# Fitting a nanobody to a helix and loop of a response regulator

How can a binder cover nonpolar side chains and satisfy exposed backbone when charged groups lie close by? The target, a response regulator from Candidatus Binatus sp., poses this problem where a helix runs beside a loop.

Target sequence: MQSDPEREGPDILVVEDDEDAREALVALLQMKGYHAVPAGNGREALDYLDQASAPELIILDLWMPVMDGWQFRAEQARNPRLAHIPVIVVTALSDRADIDANEVIIKPVDVDRLLTKVDQYCRREPRP

Starting nanobody sequence: QVQLVESGGGLVQAGGSLRLSCAVSGRIPSIPLVGWFRQAPGKEREFVATIFKAFAMVLYADSVKGRFTISRDTAKNMVFLQMNSLKIEDTALYYCAVLELQPDSDLDDPADYDYWGQGTQVTVSS

Predicted structure:
């Protein structure tokens, strides 16, 4: 299959304000064949989602400037187009109890565990 | 440019613990991964664990998962490998290494790591 117009959106949207962490996570996912795109906070993520095809999965950090992960989840939940997109939250132990998400991974992030969960939620086959 | 110094190796009985340290100095890459590798006599150098600067992402070889813990002290530019429940087969020369992450990097392939320490010997006796 040379191309598929219905694959124009990313597989994964990575929402993380720390530039190094964001780049590392995107690079890791792309190494594994996923099309991953970055956003630096919840606002950037929503702006992207307003203009693009929805991803199959969102990976979300909670502590971010401008719009944090809790605020992003609240906005996502109110938008019928976005509400069903699965979310993996990555967070510190102290914050895990107050977020509703499909998965919560406590830092430090085990890469194998993360990729296993990504594989479960991202239904498109990774591309080379 | 980047210098790596391992310490903490030694002789330990099976079931025991050791903590290895890696001091990282010099011009550190902007997105550094610090990994531990080991090489037993007559074998290829093999991946043990790696840790990312940010996001606190870690990856372990299956053979050490649950027994070894990699961690970092960013204030001191130190990376640690806590090795618990040591087995005779953990005997090896242990190296730390630094990788500047690129999209095509392989995190568990020693060929992709740019800088290496001299190694510290871990010997596990019965």
């Amino acid at each position: 299959m040379q191309s598929d117009p219905e694959r124009e959106g990313p597989d994964i949207l990575v929402v993380e304000d720390d530039e190094d962490a964001r780049e590392a996570l995107v690079a890791l996912l792309q190494m594994k064949g996923y099309h991953a795109v970055p956003a630096g906070n919840g606002r950037e993520a929503l702006d992207y989602l307003d203009q693009a095809s929805a991803p199959e999965l969102i990976i979300l950090d909670l502590w971010m400037p401008v719009m944090d992960g809790w605020q992003f989840r609240a906005e996502q939940a109110r938008n019928p187009r976005l509400a069903h997109i699965p979310v993996i939250v990555v967070t510190a132990l102290s914050d895990r109890a107050d977020i509703d998400a499909n998965e919560v991974i406590i830092k430090p992030v085990d890469v194998d565990r993360l990729l296993t969960k990504v594989d479960q939620y991202c239904r498109r086959e990774p591309r080379p | 440019q980047v210098q790596l110094v391992e310490s903490g190796g030694g002789l330990v009985q099976a079931g025991g613990s050791l903590r290895l340290s890696c001091a990282v100095s010099g011009r550190i890459p902007s997105i550094p991964l610090v990994g531990w590798f080991r090489q037993a006599p007559g074998k290829e150098r093999e991946f043990v664990a790696t840790i990312f600067k940010a996001f606190a992402m870690v990856l372990y070889a299956d053979s050490v998962k649950g027994r070894f813990t990699i961690s970092r002290d960013t204030a001191k530019n130190m990376v640690f490998l806590q090795m618990n429940s040591l087995k005779i087969e953990d005997t090896a020369l242990y190296y730390c290494a630094v990788l500047e992450l690129q999209p095509d990097s392989d995190l568990d392939d020693p060929a992709d790591y740019d800088y290496w320490g001299q190694g510290t010997q871990v010997t596990v006796s019965s």

All structures and outcomes here are computed rather than measured, so each statement about binding is a prediction from a modeled interface. Numbering is sequential along each chain and follows no antibody scheme.

The target helix presents Ala21, Ala24, Leu25, Ala27, Leu28 and Met31, bordered by Asp20 and Gln30. The nanobody's CDR2 loop lies against this helix and the target segment from Lys107 to Asp112, while CDR3 reaches toward Met31. Each variant is made from, and compared with, the best design so far, called the reference.

## The rim and the paired backbone

The first variant has proline in place of Ser30 in CDR1 and aspartate in place of Leu107 in CDR3. Ser30 grazes target Asp20, and Leu107 rests on target Met31. Predicted affinity decreases. The model cannot place this variant reliably, so its contacts are unknown. A carboxylate probably suits methionine poorly, but the proline may also contribute.

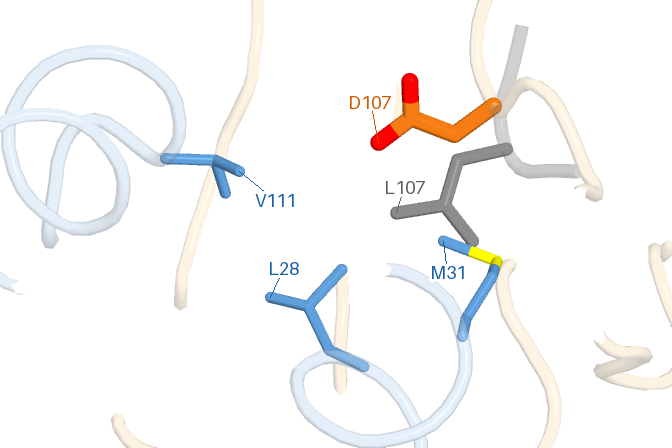
Aspartate in place of binder Leu107, with the old side chain gray, the new one orange, and target Leu28, Met31 and Val111 blue. Dashes in these pictures mark polar contacts in a single prediction; some don't hold up in repeat predictions, and the text doesn't count them.

Alanine in place of Ser30 edits the same glancing contact with target Asp20 on its own. Predicted affinity is essentially unchanged, and the reference stays. Alanine touches Asp20 just as lightly, suggesting that the hydroxyl matters little. A salt bridge from framework Lys65 to target Asp110 disappears without evident cost.

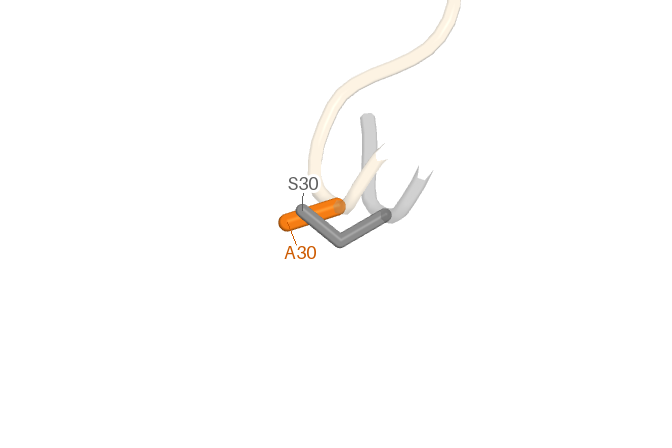
Alanine in place of binder Ser30, with no target residue near enough to draw.

Next comes threonine in place of Val58, a CDR2 residue that lies against target Pro108 and forms backbone hydrogen bonds with target Val109 and Val111. The edit is computed to be unfavorable. No dependable pose emerges. Since threonine resembles valine in shape, the likely difficulty is a hydroxyl in nonpolar surroundings.

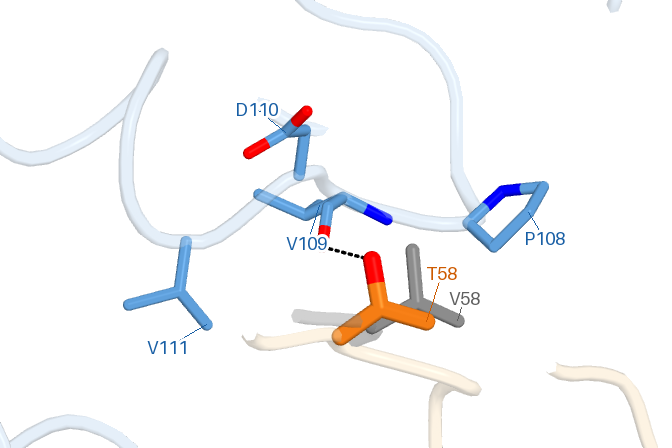
Threonine in place of binder Val58, beside target Pro108, Val109, Asp110 and Val111.

## Along the helix

Valine in place of Phe52 in CDR2 is combined with methionine in place of Pro103 in CDR3. Phe52 covers target Ala24, while Pro103 only skims target Ala27 and Met31. The pair is expected to reduce affinity. Its binding geometry is uncertain. Removing the aromatic ring may leave the helix poorly covered, although neither edit is tested alone.

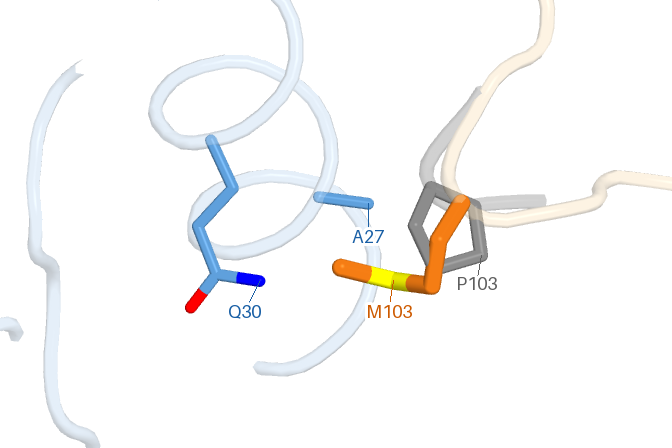
Methionine in place of binder Pro103, near target Ala27 and Gln30, with the variant laid onto the earlier design's pose.

Leucine in place of Pro103 alters that light contact with target Ala27 and Met31 as a single edit. Predicted affinity rises sharply, and this variant becomes the reference. Leu103 settles against target Gln30, binder Leu101 gains contact with Met31, and framework Asp62 no longer sits near the like charge of target Asp112. Leucine's longer reach and freer backbone probably let CDR3 fit the helix more closely.

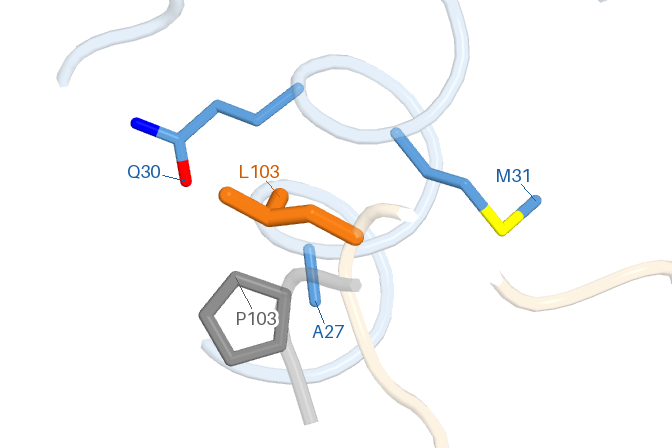
Leucine in place of binder Pro103, with target Ala27, Gln30 and Met31.

The next variant carries aspartate in place of Ala56 in CDR2 and isoleucine in place of Leu101 in CDR3. Ala56 touches target Pro108 and bonds to the backbone of Val109, while Leu101 meets target Met31. Predicted affinity falls steeply. Asp56 keeps alanine's contacts, but Ile101 lies on target Ala24 and Ala27 instead of Met31, and several CDR2 contacts shift. Branching close to the backbone may disturb the fit, though the added charge could also be responsible.

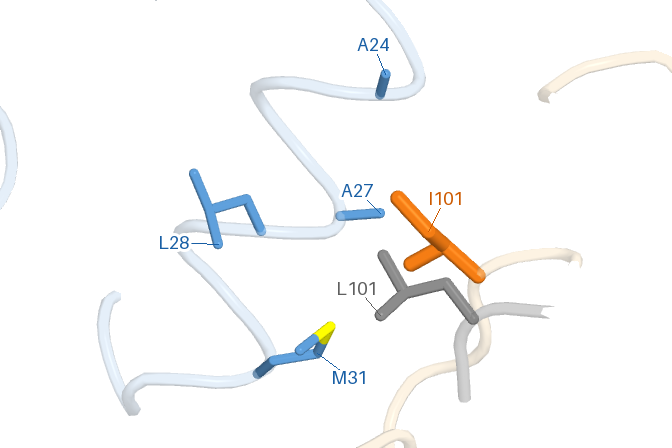
Isoleucine in place of binder Leu101, with target Ala24, Ala27, Leu28 and Met31.

## Between the helix and the loop

Leucine in place of Phe55 accompanies serine in place of Leu59, both in CDR2. In the reference, Phe55 contacts target Ala21 and Lys107, and Leu59 contacts target Val111. This combination is computed to be strongly unfavorable. Leu55 finds no lasting partner, although Ser59 still touches Val111 and binder Lys53 gains a salt bridge to target Asp20. Lost nonpolar surface at either edited position plausibly outweighs the new ion pair.

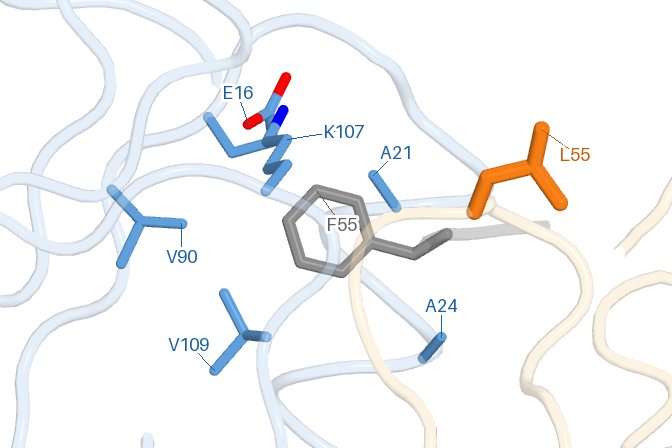
Leucine in place of binder Phe55, with target residues including Ala21, Val90 and Lys107.

Another variant has valine in place of Ile31, a CDR1 residue lying on target Glu23 and Ala24, and glutamate in place of Ala56, beside target Pro108 and Val109. Predicted affinity decreases. Val31 now touches target Asp20, Glu56 preserves alanine's contacts, and binder Phe55 gains target Leu25. Shortening residue 31 may uncover part of the helix, but this pair alone cannot settle the cause.

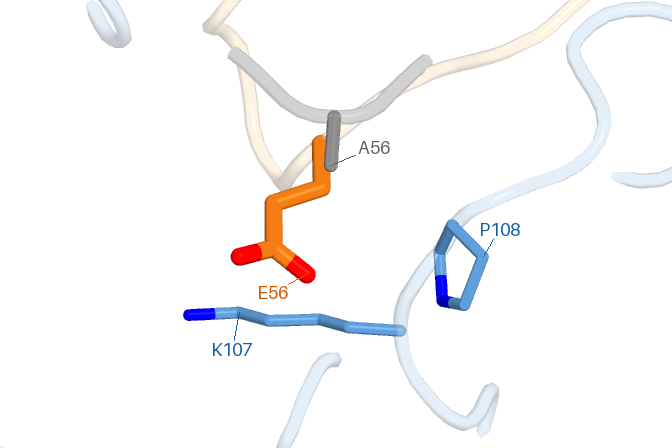
Glutamate in place of binder Ala56, beside target Lys107 and Pro108.

Methionine in place of Phe55 replaces the ring that meets target Ala21 and Lys107. The edit is expected to enhance affinity and is carried into the reference. Met55 keeps the Ala21 contact and loses Lys107, so the contacts do not explain the gain. A flexible, unbranched chain may fit this space more easily than a rigid ring or a branched leucine.

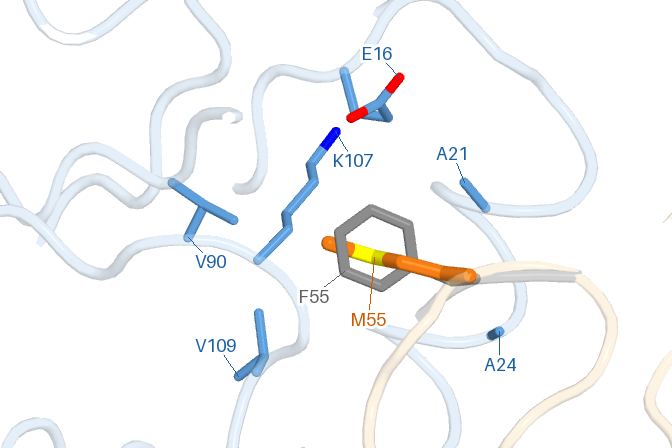
Methionine in place of binder Phe55, with target residues including Ala21, Val90 and Lys107.

Glutamate in place of Ala56 now appears alone, at the contact with target Pro108 and Val109. Predicted affinity holds steady, and alanine is retained. Both the packing and the backbone hydrogen bond survive, as might be expected of contacts made near the main chain. This tolerance casts suspicion on the earlier Ile31 edit, although the reference has since changed.

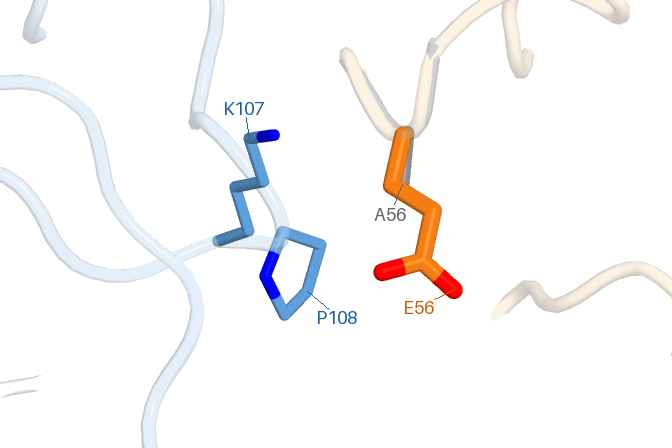
Glutamate in place of binder Ala56, with target Lys107 and Pro108.

## The periphery and the ends of the helix

Asparagine in place of Ala111 edits a CDR3 residue with no persistent target contact. The change is computed to be neutral and is not kept. Asparagine finds no partner either, which probably explains the indifference.

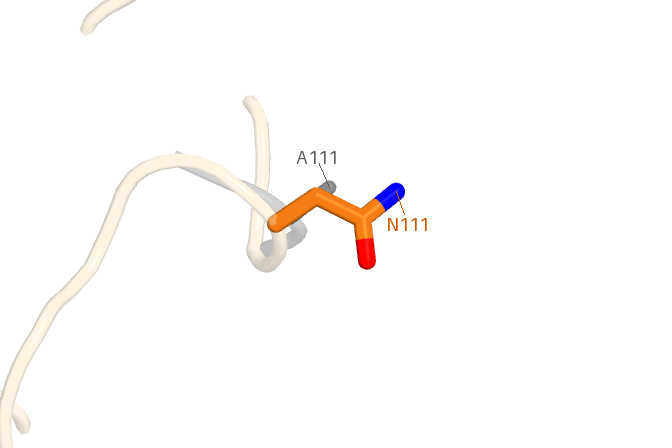
Asparagine in place of binder Ala111, with no target residue near enough to draw.

Valine in place of Ala54 in CDR2 is paired with threonine in place of Leu101. Ala54 sits against target Asp20, and Leu101 now spans target Ala27 and Met31. Predicted affinity decreases greatly. The model yields no trustworthy arrangement of the complex. Valine might crowd the helix, or threonine might cover its nonpolar patch poorly, and the two effects cannot be separated.

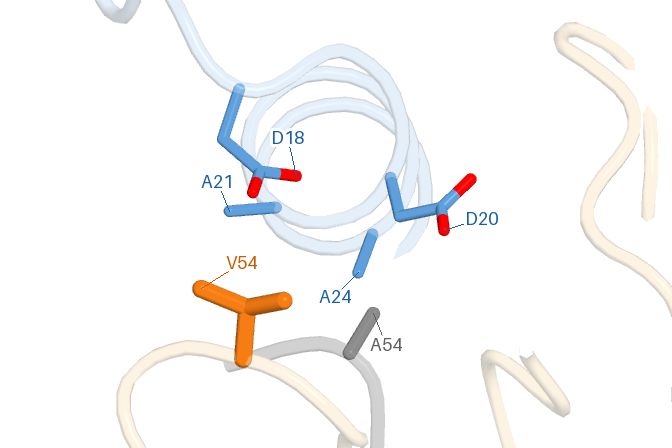
Valine in place of binder Ala54, with target Asp18, Asp20, Ala21 and Ala24.

Lysine in place of Ser105 changes a CDR3 residue that just brushes target Met31. This edit is expected to reduce affinity markedly. Lysine makes the same faint contact, leaving the loss unexplained. Perhaps the small serine supports a loop shape that a long, charged chain disturbs.

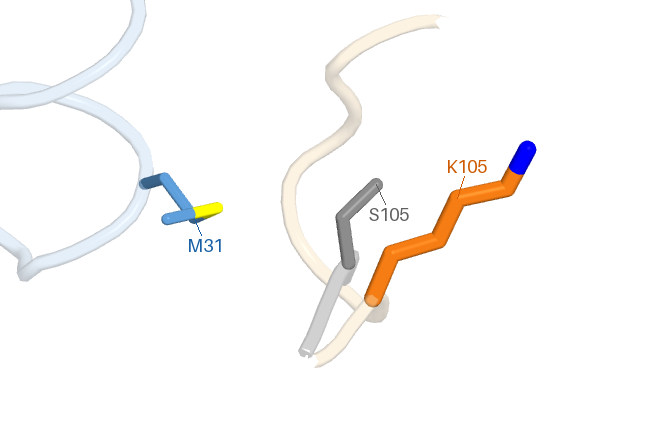
Lysine in place of binder Ser105, near target Met31.

Serine in place of Pro29 in CDR1 comes with tryptophan in place of Lys53 in CDR2. Neither original residue touches the target consistently. Predicted affinity increases, and both edits enter the reference. The new residues make no lasting contact either, so the benefit may come indirectly through loop conformation, and it cannot be assigned to one edit.

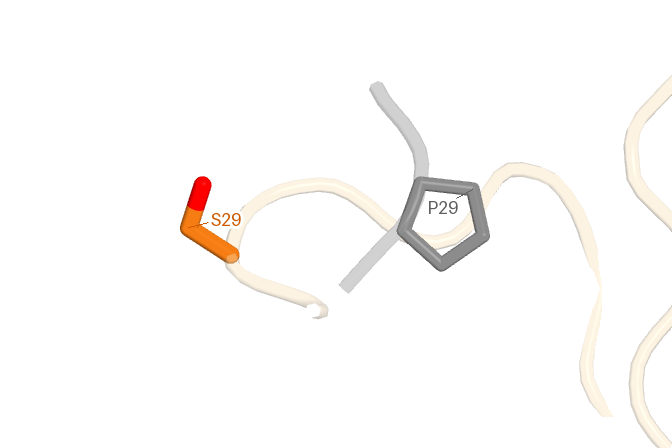
Serine in place of binder Pro29, with the old binder laid onto the new pose and no target residue near enough to draw.

## The patches around target Asp112 and Met31

Histidine in place of Leu59 replaces a side chain lying against target Val111 and Asp112. Predicted affinity stays about level, so leucine remains. His59 forms a hydrogen bond to Asp112, and binder Val58 gains contact with target Pro108. These interactions appear to offset the lost leucine packing.

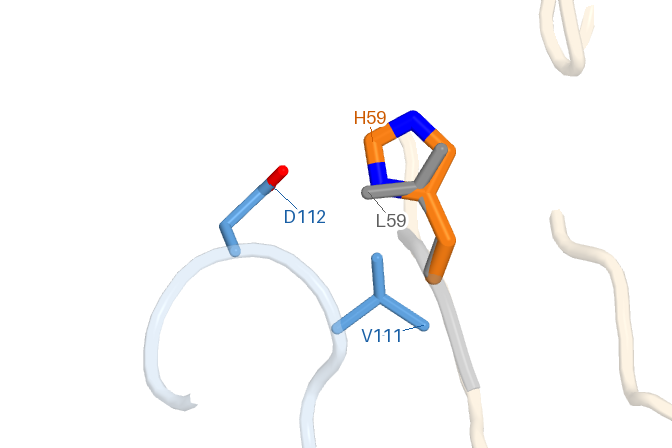
Histidine in place of binder Leu59, with target Val111 and Asp112.

With glutamate in place of Leu101, the edited contact is the one to target Ala27 and Met31. Predicted affinity falls. Glu101 has no stable partner, and binder Leu103 leaves target Gln30, although binder Gln102 picks up Met31. The charge probably avoids this nonpolar patch, rearranging the loop as it withdraws.

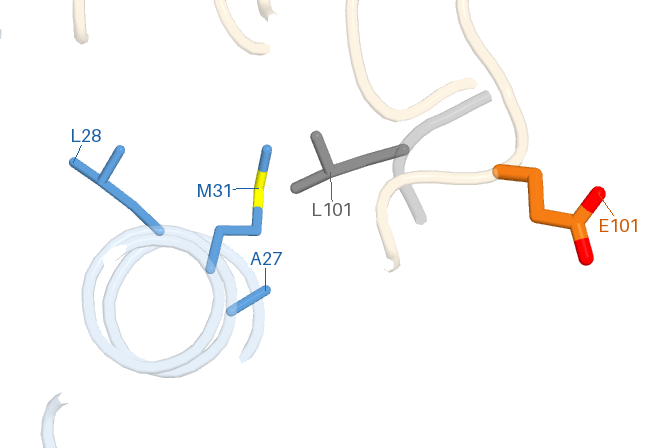
Glutamate in place of binder Leu101, with target Ala27, Leu28 and Met31.

Phenylalanine in place of Leu101 brings a ring to the same contact with target Ala27 and Met31. Affinity is expected to change little, and the reference keeps leucine. Phe101 touches both residues, suggesting that either side chain covers them adequately and extra bulk adds little.

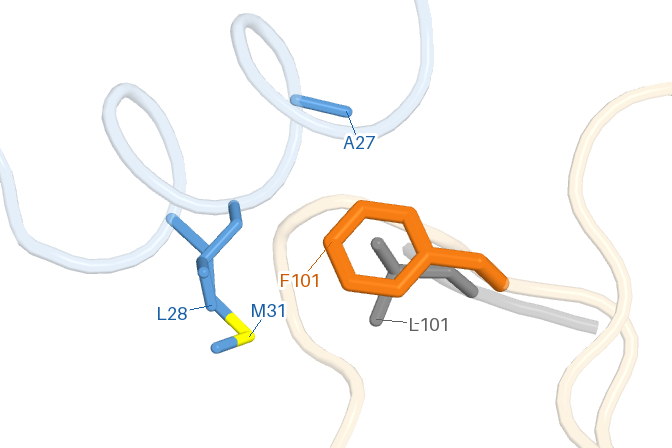
Phenylalanine in place of binder Leu101, with target Ala27, Leu28 and Met31.

## The whole interface

The best design has serine in place of Pro29, tryptophan in place of Lys53, methionine in place of Phe55 and leucine in place of Pro103. Its predicted affinity is far above that of the starting nanobody, and its interface is modeled with confidence.

Final nanobody sequence: QVQLVESGGGLVQAGGSLRLSCAVSGRISSIPLVGWFRQAPGKEREFVATIFWAMAMVLYADSVKGRFTISRDTAKNMVFLQMNSLKIEDTALYYCAVLELQLDSDLDDPADYDYWGQGTQVTVSS

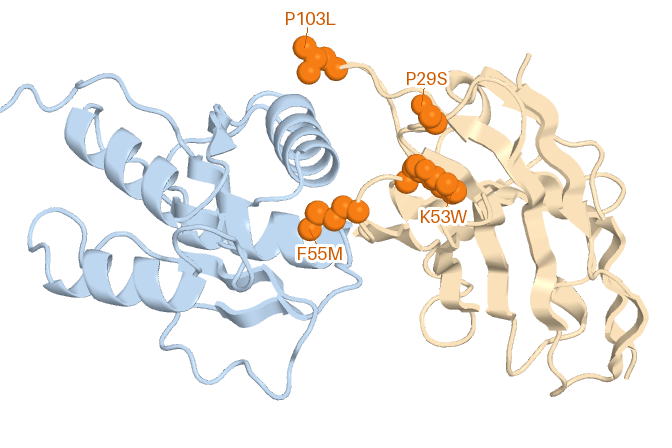
The final complex, with the target pale blue, the binder pale orange and the side chains that differ from the start as orange spheres.

The predictions favor a binder that pairs backbone with the target loop and covers the helix with nonpolar side chains. In CDR2, residues 56 and 58 bond to the backbone of target Val109 and Val111. Position 56 accepts alanine or glutamate, whereas position 58 prefers valine to threonine. Binder Phe52, Met55 and Met57 together cover target Ala21, Ala24, Leu25 and Leu28, with flexible methionine preferred at 55. Position 59 can either pack or donate a hydrogen bond.

In CDR3, the predictions favor leucine or phenylalanine at 101 over target Ala27 and Met31, leucine at 103 against target Gln30, and retention of Leu107 beside Met31. They argue against glutamate at 101 and lysine at 105. Less certainly, because the edits come in pairs, they also discourage shrinking binder Ile31 or Phe52, enlarging Ala54, placing isoleucine or threonine at 101, or putting aspartate at 107.